# Antibody Fv substitutions against a DUF465 domain-containing protein

The target was a DUF465 domain-containing protein from Campylobacterota.

Target sequence: MQISFTKEQLELIAQKETFIAQKAALLREYKSYQNDLEFAQDDFEKGLITAKREKLAAQVRALGQQIREIESWENQA

Starting Fv, numbered sequentially along each chain: VH: EVQLQESGPSLVKPSQTLSLTCSVTGDSVSRHKWSWIRKFPGNKLEYMGYINSDGKTGYHPSLKSRISITRDTSKNQYYLQLNSVTTEDTATYYCASGTLAVWGAGTTVTVSS VL: DIVLTQSPATLSVTPGDSVSLSCRASQSVNNLFHWYQQKSHESPRLLIKYISISVSGIPSRFSGSGSGTDFTLSINSVETEDFGMYFCQQLYNNIYTFGGGTKLEIK

This is the structural model for those sequences.
Amino acid sequence: MQISFTKEQLELIAQKETFIAQKAALLREYKSYQNDLEFAQDDFEKGLITAKREKLAAQVRALGQQIREIESWENQA
Amino acid sequence: EVQLQESGPSLVKPSQTLSLTCSVTGDSVSRHKWSWIRKFPGNKLEYMGYINSDGKTGYHPSLKSRISITRDTSKNQYYLQLNSVTTEDTATYYCASGTLAVWGAGTTVTVSS
Amino acid sequence: DIVLTQSPATLSVTPGDSVSLSCRASQSVNNLFHWYQQKSHESPRLLIKYISISVSGIPSRFSGSGSGTDFTLSINSVETEDFGMYFCQQLYNNIYTFGGGTKLEIK
Repeated sequence: MQISFTKEQLELIAQKETFIAQKAALLREYKSYQNDLEFAQDDFEKGLITAKREKLAAQVRALGQQIREIESWENQA
Repeated sequence: EVQLQESGPSLVKPSQTLSLTCSVTGDSVSRHKWSWIRKFPGNKLEYMGYINSDGKTGYHPSLKSRISITRDTSKNQYYLQLNSVTTEDTATYYCASGTLAVWGAGTTVTVSS
Repeated sequence: DIVLTQSPATLSVTPGDSVSLSCRASQSVNNLFHWYQQKSHESPRLLIKYISISVSGIPSRFSGSGSGTDFTLSINSVETEDFGMYFCQQLYNNIYTFGGGTKLEIK
């Protein structure tokens, strides 16, 4: 039987919407470095760009996990 | 990320069975509830029914005697069958996620002689 | 069975106006209550879920409120892309019920 969500569940759902927007922005930033990596002049420059991209990728993965945890019960409703 | 696309005939004769396919990408058809909805001329929406992750179904009471929703997990598709159609079944048919957060593009089906 | 009655059936406005769309339930409903937009030749788009939660990507000019039997979708400063149909929807006993819709059109 379908039941209503608690206040705490609704707060998590609202937070999920924020995480989705944040993840999209981080993915756009991650992708924006593709040309920089292609045109890097030396290994030092490549290393700096790669480090920035890896931090963004880690943040994207963490947000993805948080989103999936909320979706695992929201989508059962 | 999740995308749904309806396919099937655009024209069906009265008394025949309407059969539609929803192709799902970006998620598994076996993991969630999936729905069929239709929109009549005049902009009225009707929720037709669902298939749950465990394969159980639920149908709108007015359709229960002639509707069937099934799935094929190997093709990642789910299906609508509506028996004994009349002109009153003319509508745009949508597949959607179980929370109705994601909808297919819709397919218009005309029931006419 | 729950009936959702939307009013007005048609709302004619000039871009820049602020408007409110009403949805009334025949009996009290829980917080599984949502609003959808459907523009010509498009599928429905979820705007507001669980009465007042904005879906990611929906402009902040859209907001929802209400409880019990009376629910409102508000559009602060209507833009030209907002014209189209708006539907309320609730979930009871695993069956969704939609309102009859409000058409938002240019004056």

All structures were computer models, and every binding outcome was predicted from them rather than measured.

## Step 1: heavy-chain R31S, light-chain S54A/S56G/L91R

Carrying heavy-chain R31S and light-chain S54A/S56G/L91R, the modeled complex appeared less stable than the starting one. Light-chain S56 in CDR-L2 had touched target E17 and I20, hydrogen-bonding to E17 through its backbone, while light-chain L91 had rested on target Q2. The variant could not be placed reliably, and no single substitution could be blamed.

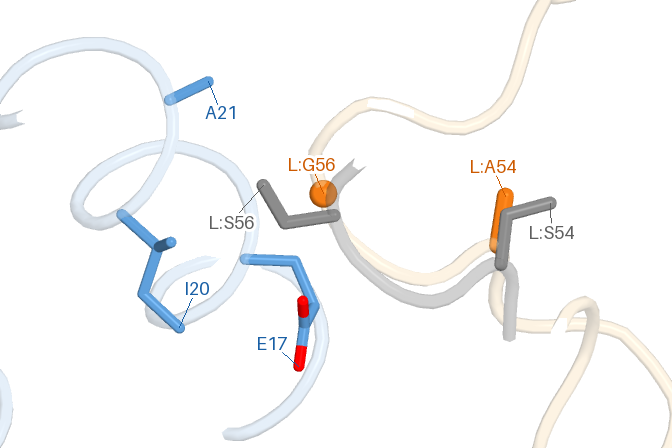
Light-chain S56G/S54A near target E17, I20 and A21, with old side chains gray, new ones orange and target residues blue. Dashes in these pictures mark polar contacts in a single prediction; a bond that most other predictions lack is treated as absent in the text.

## Step 2: heavy-chain S53L/G98I

The predicted verdict on heavy-chain S53L/G98I was essentially unchanged binding. Neither original residue had a steady contact. The new leucine in CDR-H2 reached target N75, while the isoleucine made no lasting contact. Hydrogen bonds formed elsewhere to target N75 and I3, but light-chain packing on target Q2 disappeared, perhaps offsetting them. The starting Fv remained the working design.

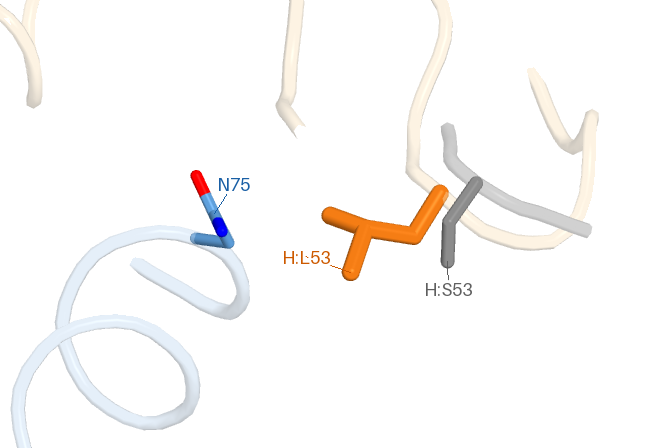
Heavy-chain S53L beside target N75, with the old binder laid onto the new pose.

## Step 3: heavy-chain R31K, light-chain S56I

With heavy-chain R31K and light-chain S56I in place, predicted engagement was worse than for the working design. The arginine had no steady target partner, whereas the serine lay against target E17 and I20. A branched hydrophobe may have crowded that spot, though the model was too uncertain to tell.

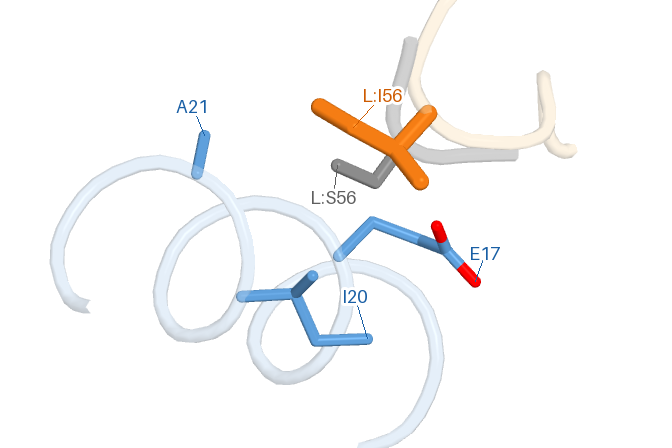
Light-chain S56I near target E17, I20 and A21.

## Step 4: heavy-chain K33M, light-chain N31Y/Y50K/S56T

Carrying heavy-chain K33M and light-chain N31Y/Y50K/S56T, the complex was predicted to be less stable. Heavy-chain K33 and light-chain N31 had hydrogen-bonded to the target backbone at A77 and F5, respectively. Light-chain Y50 had covered target F5, L10 and I13 and hydrogen-bonded to E74. Lysine probably suited that hydrophobic patch poorly, but no dependable pose emerged to confirm it.

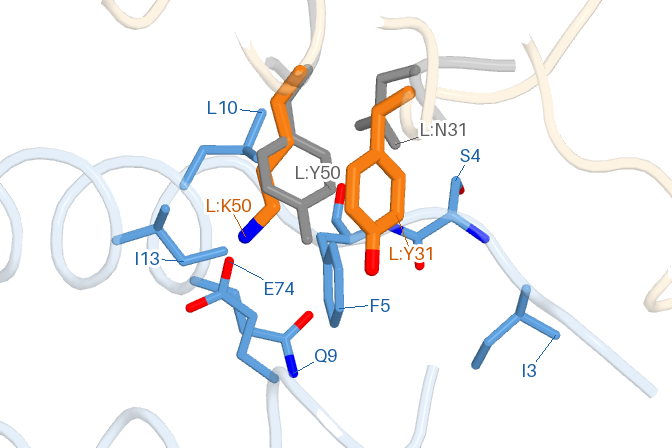
Light-chain Y50K/N31Y laid onto the earlier pose, near target S4, F5, L10, I13 and E74.

## Step 5: light-chain S54Y

The computed verdict on light-chain S54Y was reduced binding. This CDR-L2 serine had only grazed target E17, yet tyrosine left the Fv without a trustworthy placement. The contacts did not explain the loss.

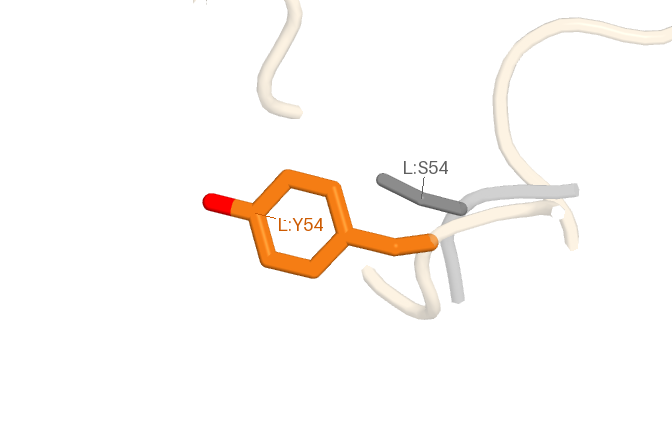
Light-chain S54Y laid onto the earlier pose, with no target residue close enough to draw.

## Step 6: light-chain K49T

With light-chain K49T in place, the target was predicted to be engaged less well. This framework lysine had formed salt bridges with target E17 and E74, despite the nearby positive charge of target K16. The variant's pose was unresolved, plausibly because short, neutral threonine could not pair with either glutamate.

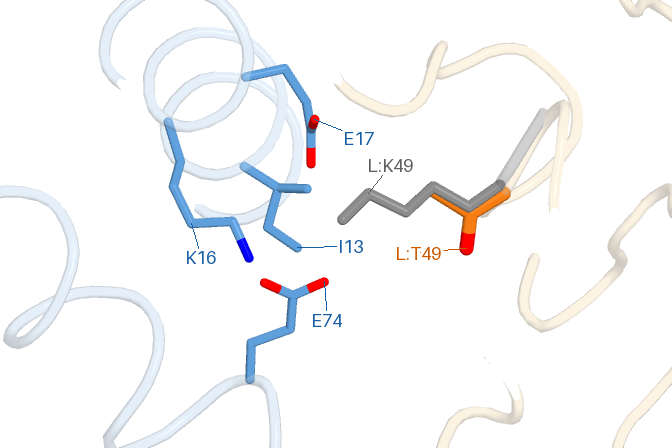
Light-chain K49T laid onto the earlier pose, near target I13, K16, E17 and E74.

## Step 7: light-chain S56N

Carrying light-chain S56N, the modeled complex appeared less stable than the working design's. Even a polar replacement gave no reliable pose. Glycine, isoleucine and threonine had also featured in weaker combinations, suggesting that serine's particular size and shape suited the space beside target E17 and I20.

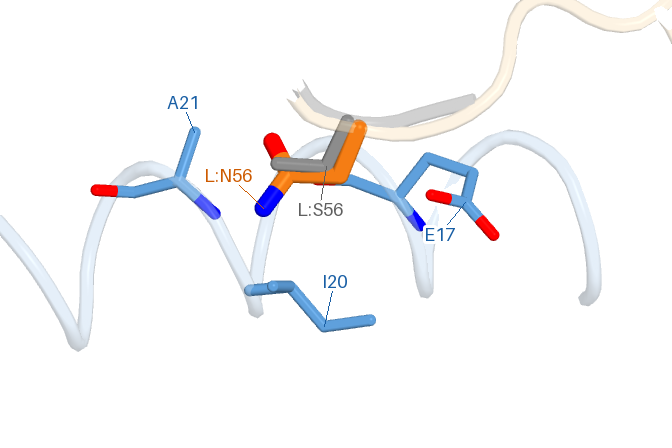
Light-chain S56N laid onto the earlier pose, near target E17, I20 and A21.

## Step 8: heavy-chain G98I/T99V, light-chain V29E/L32I

The predicted verdict on heavy-chain G98I/T99V with light-chain V29E/L32I was greatly improved binding. In CDR-H3, V99 lay against target E74 where threonine had met N75, and I98 made no steady contact. In CDR-L1, I32 kept the packing on target F5 but left Q2, which the new E29 brushed.

Light-chain N30 and N31 gained backbone-mediated hydrogen bonds with target I3 and S4, although light-chain K49 lost its salt bridge to target E74. CDR-L1 may have seated better along the target's N-terminal loop, but the credit belonged to the set. All four substitutions entered the working design.

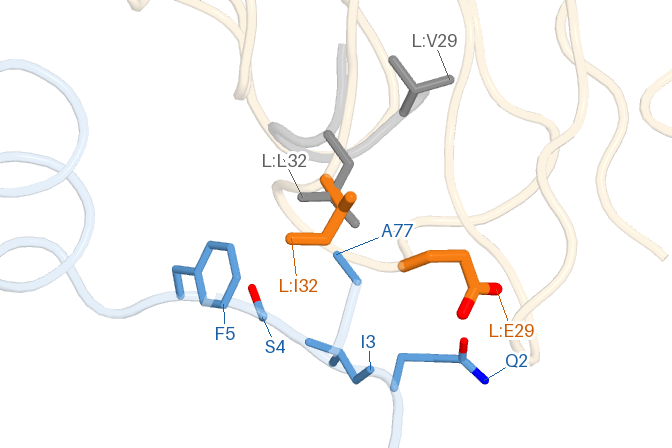
Light-chain L32I/V29E near target Q2, I3, S4, F5 and A77.

## Step 9: light-chain I53R/Y96F

With light-chain I53R/Y96F in place, predicted engagement was far worse than for the new working design. Light-chain I53 had sat on target L10 and A14, a nonpolar helix face probably ill suited to arginine. Phenylalanine lacked the hydroxyl with which light-chain Y96 had presumably bonded to the target's A77 backbone. Either could explain the unsettled pose.

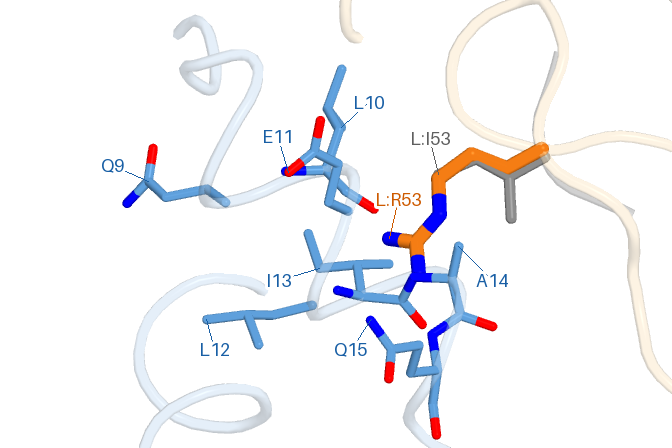
Light-chain I53R laid onto the earlier pose, near target L10, I13 and A14.

## Step 10: heavy-chain H32Q, light-chain N93S

Carrying heavy-chain H32Q and light-chain N93S, the modeled complex appeared about as stable as the working design's. Histidine had only skimmed target N75, whereas glutamine hydrogen-bonded to both E71 and N75. However, serine in CDR-L3 gave up asparagine's hydrogen bonds to target Q2. Gain and loss may have canceled, and neither substitution was kept.

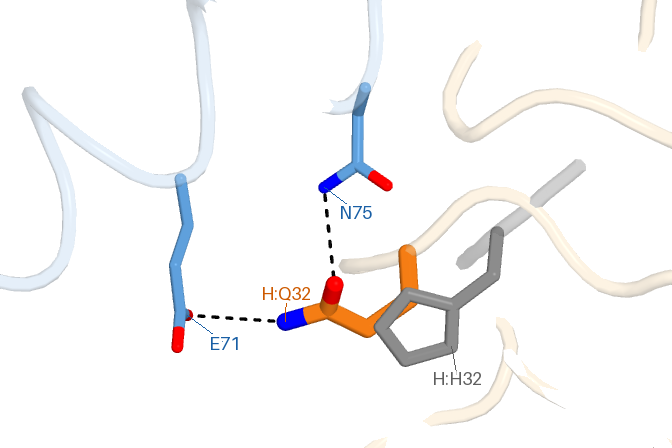
Heavy-chain H32Q beside target E71 and N75.

## Step 11: light-chain N31A/I32V/I53G/N93D

The computed verdict on light-chain N31A/I32V/I53G/N93D was sharply reduced binding. Alanine removed an amide that had bonded along target S4 and F5. Valine and glycine offered less nonpolar surface to target F5 and to L10 and A14, respectively, and aspartate added charge near target Q2. No credible complex emerged, and the effects could not be separated.

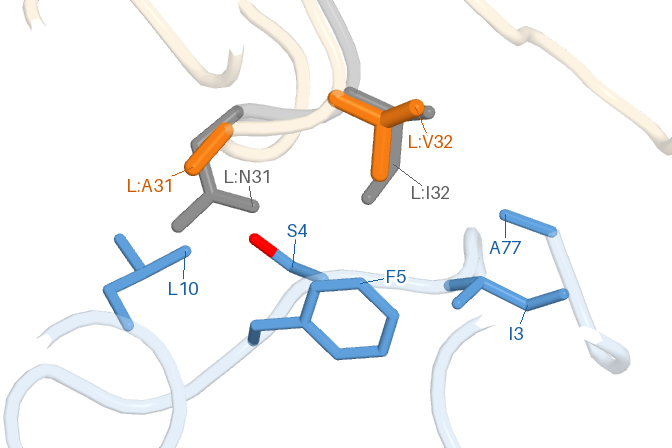
Light-chain N31A/I32V laid onto the earlier pose, near target I3, S4, F5 and A77.

## Step 12: heavy-chain R31K, light-chain K49Y/I53V/N93L

With heavy-chain R31K and light-chain K49Y/I53V/N93L in place, predicted engagement was much poorer. The replaced arginine and lysine had made only glancing contacts in the working design. Valine shortened the side chain facing target L10 and A14, and leucine could not offer side-chain hydrogen bonds to target Q2. These were plausible costs, but the pose was indeterminate.

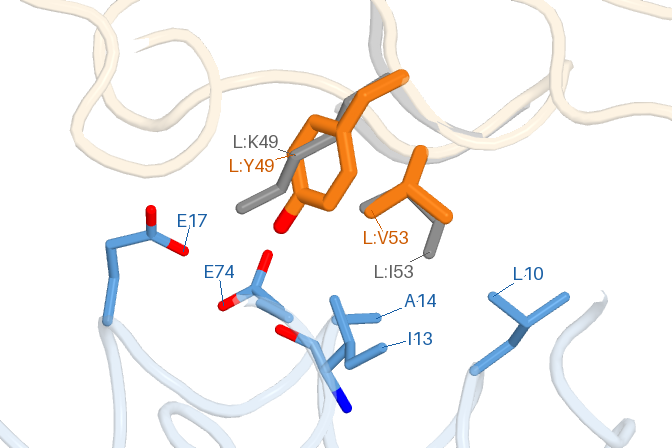
Light-chain I53V/K49Y laid onto the earlier pose, near target L10, I13, A14, E17 and E74.

## Step 13: heavy-chain R31W/V99R, light-chain Y50V/N93L

Carrying heavy-chain R31W/V99R and light-chain Y50V/N93L, the modeled complex appeared far less stable. The set removed the tyrosine ring spanning target F5, L10 and I13, its hydrogen bond to E74, and the amide facing Q2. Arginine replacing the valine beside target E74 offered a complementary charge, yet the Fv found no convincing position.

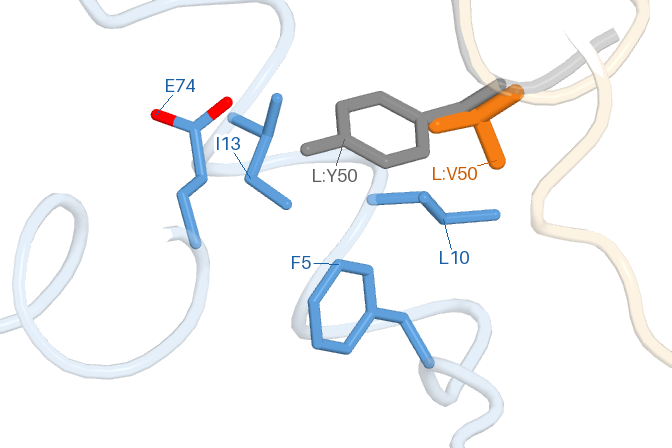
Light-chain Y50V laid onto the earlier pose, near target F5, L10, I13 and E74.

## Step 14: heavy-chain H32N, light-chain E29V/N31F/I32L

The predicted verdict on heavy-chain H32N with light-chain E29V/N31F/I32L was much weaker binding. The set reversed the light-chain half of step 8 and put a nonpolar ring where light-chain N31 had hydrogen-bonded to target S4 and F5. Either might have unseated CDR-L1, but the model was too doubtful to distinguish them.

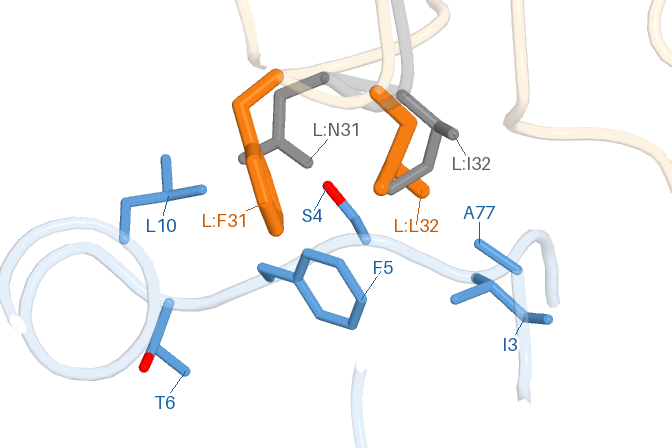
Light-chain N31F/I32L laid onto the earlier pose, near target I3, S4, F5 and A77.

## Step 15: light-chain N31S/I32Q/L91F/Y96R

With light-chain N31S/I32Q/L91F/Y96R in place, the target was predicted to be engaged far less well. Serine shortened the hydrogen-bonding side chain beside target S4, and glutamine replaced nonpolar contact with target F5. Light-chain L91 and Y96 had both met target A77. Disturbing both ends of the target together may explain why no clear pose was found.

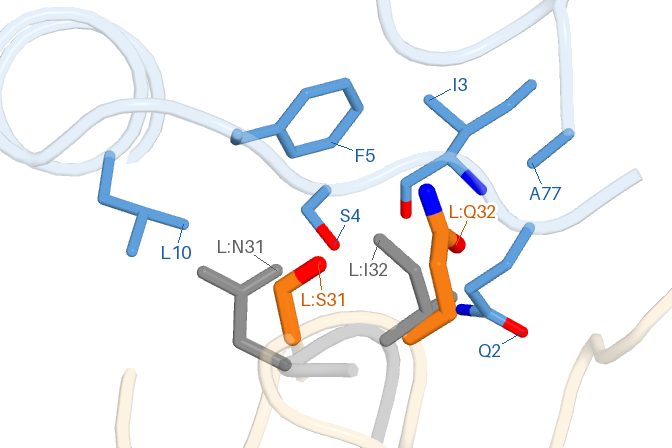
Light-chain N31S/I32Q near target Q2, I3, S4, F5 and A77.

## Step 16: heavy-chain A101P

Carrying heavy-chain A101P, the modeled complex appeared more stable than the working design's. Neither alanine nor proline steadily touched the target, but light-chain K49 regained its salt bridge to target E74. Proline may have acted indirectly by restricting the CDR-H3 backbone. It joined the working design.

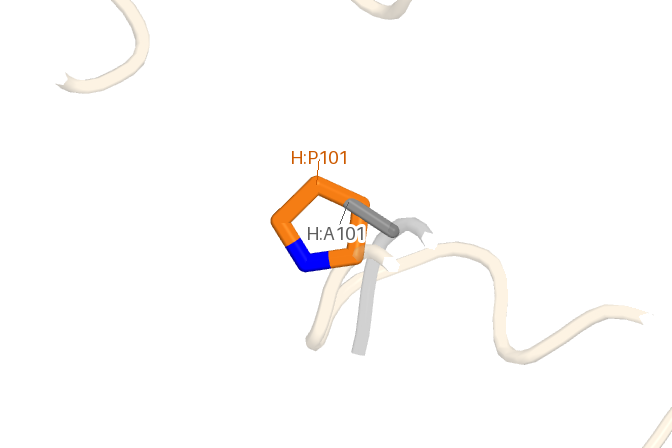
Heavy-chain A101P, with no target residue close enough to draw.

## Step 17: light-chain I32A/L91F

The computed verdict on light-chain I32A/L91F was greatly reduced binding. Isoleucine had nestled against target I3, F5 and A77, whereas alanine lost F5 and only brushed the others. Phenylalanine kept leucine's contact with target A77 and added I3, apparently without compensating. Hydrogen bonding also shifted, with losses from light-chain N31 to target S4 and light-chain N93 to target Q2.

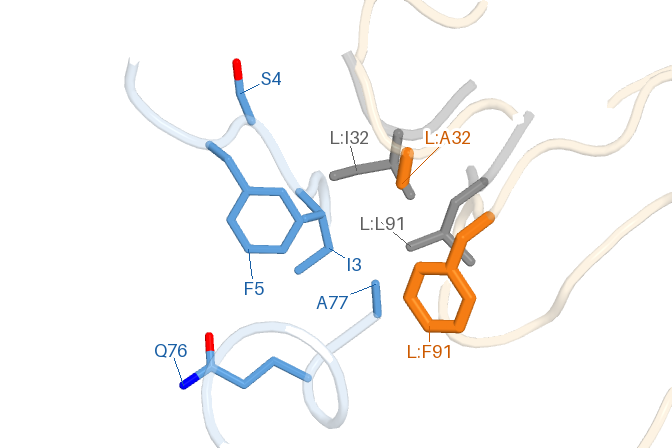
Light-chain L91F/I32A near target I3, S4, F5, Q76 and A77.

## Step 18: heavy-chain S30T/H32Y

With heavy-chain S30T/H32Y in place, predicted engagement was better than for the working design. Position 30 made no steady contact before or after. Histidine had merely grazed target N75, while tyrosine both lay against target E71 and hydrogen-bonded to it. Heavy-chain K33 also settled against target N75. Tyrosine was the likelier contributor, though not tested alone, and both substitutions were kept.

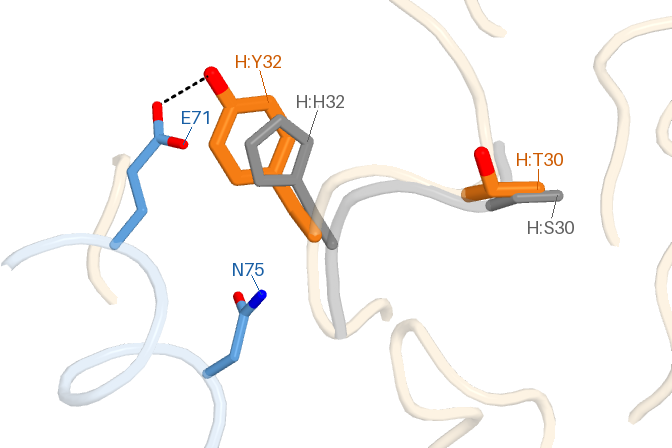
Heavy-chain H32Y/S30T beside target E71 and N75.

## Final design

The best design carried heavy-chain S30T/H32Y/G98I/T99V/A101P and light-chain V29E/L32I. It was predicted to bind far better than the starting Fv, with a confidently modeled interface.

Final Fv: VH: EVQLQESGPSLVKPSQTLSLTCSVTGDSVTRYKWSWIRKFPGNKLEYMGYINSDGKTGYHPSLKSRISITRDTSKNQYYLQLNSVTTEDTATYYCASIVLPVWGAGTTVTVSS VL: DIVLTQSPATLSVTPGDSVSLSCRASQSENNIFHWYQQKSHESPRLLIKYISISVSGIPSRFSGSGSGTDFTLSINSVETEDFGMYFCQQLYNNIYTFGGGTKLEIK

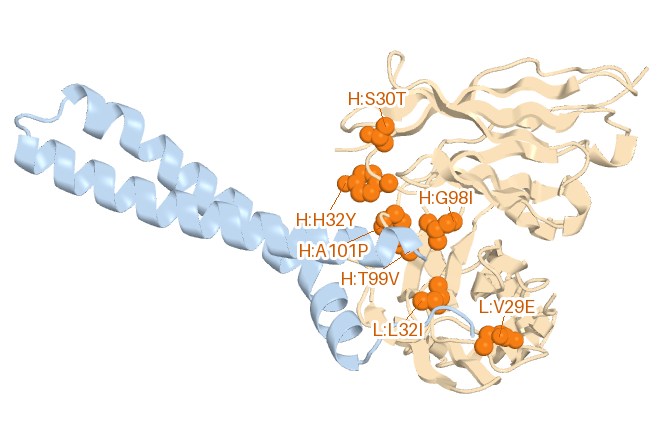
The final complex, with the target pale blue, the binder pale orange and side chains that differ from the start as orange spheres.

## What the target wanted from a binder

The predictions favored a binder that held both ends of the target. On the N-terminal side, light-chain N30, N31 and N93 supplied amides for hydrogen bonding along target Q2 to F5. Light-chain I32, Y50 and I53 provided substantial nonpolar surface for target I3, F5, L10, I13 and A14, with a small serine at light-chain 56 beside target E17.

On the C-terminal side, the models favored charged or hydrogen-bonding partners: heavy-chain R31 and Y32 for target E71, light-chain K49 and Y50 for target E74, and heavy-chain K33 for target N75 and A77. Heavy-chain V99 added packing on target E74, as light-chain L91 and Y96 did on A77. Proline at heavy-chain 101 helped without direct contact.

Light-chain K49T, S54Y and S56N were each disfavored alone. Evidence from combinations also argued against replacing light-chain N31 or Y50, and against shrinking or adding polarity at light-chain I32 and I53.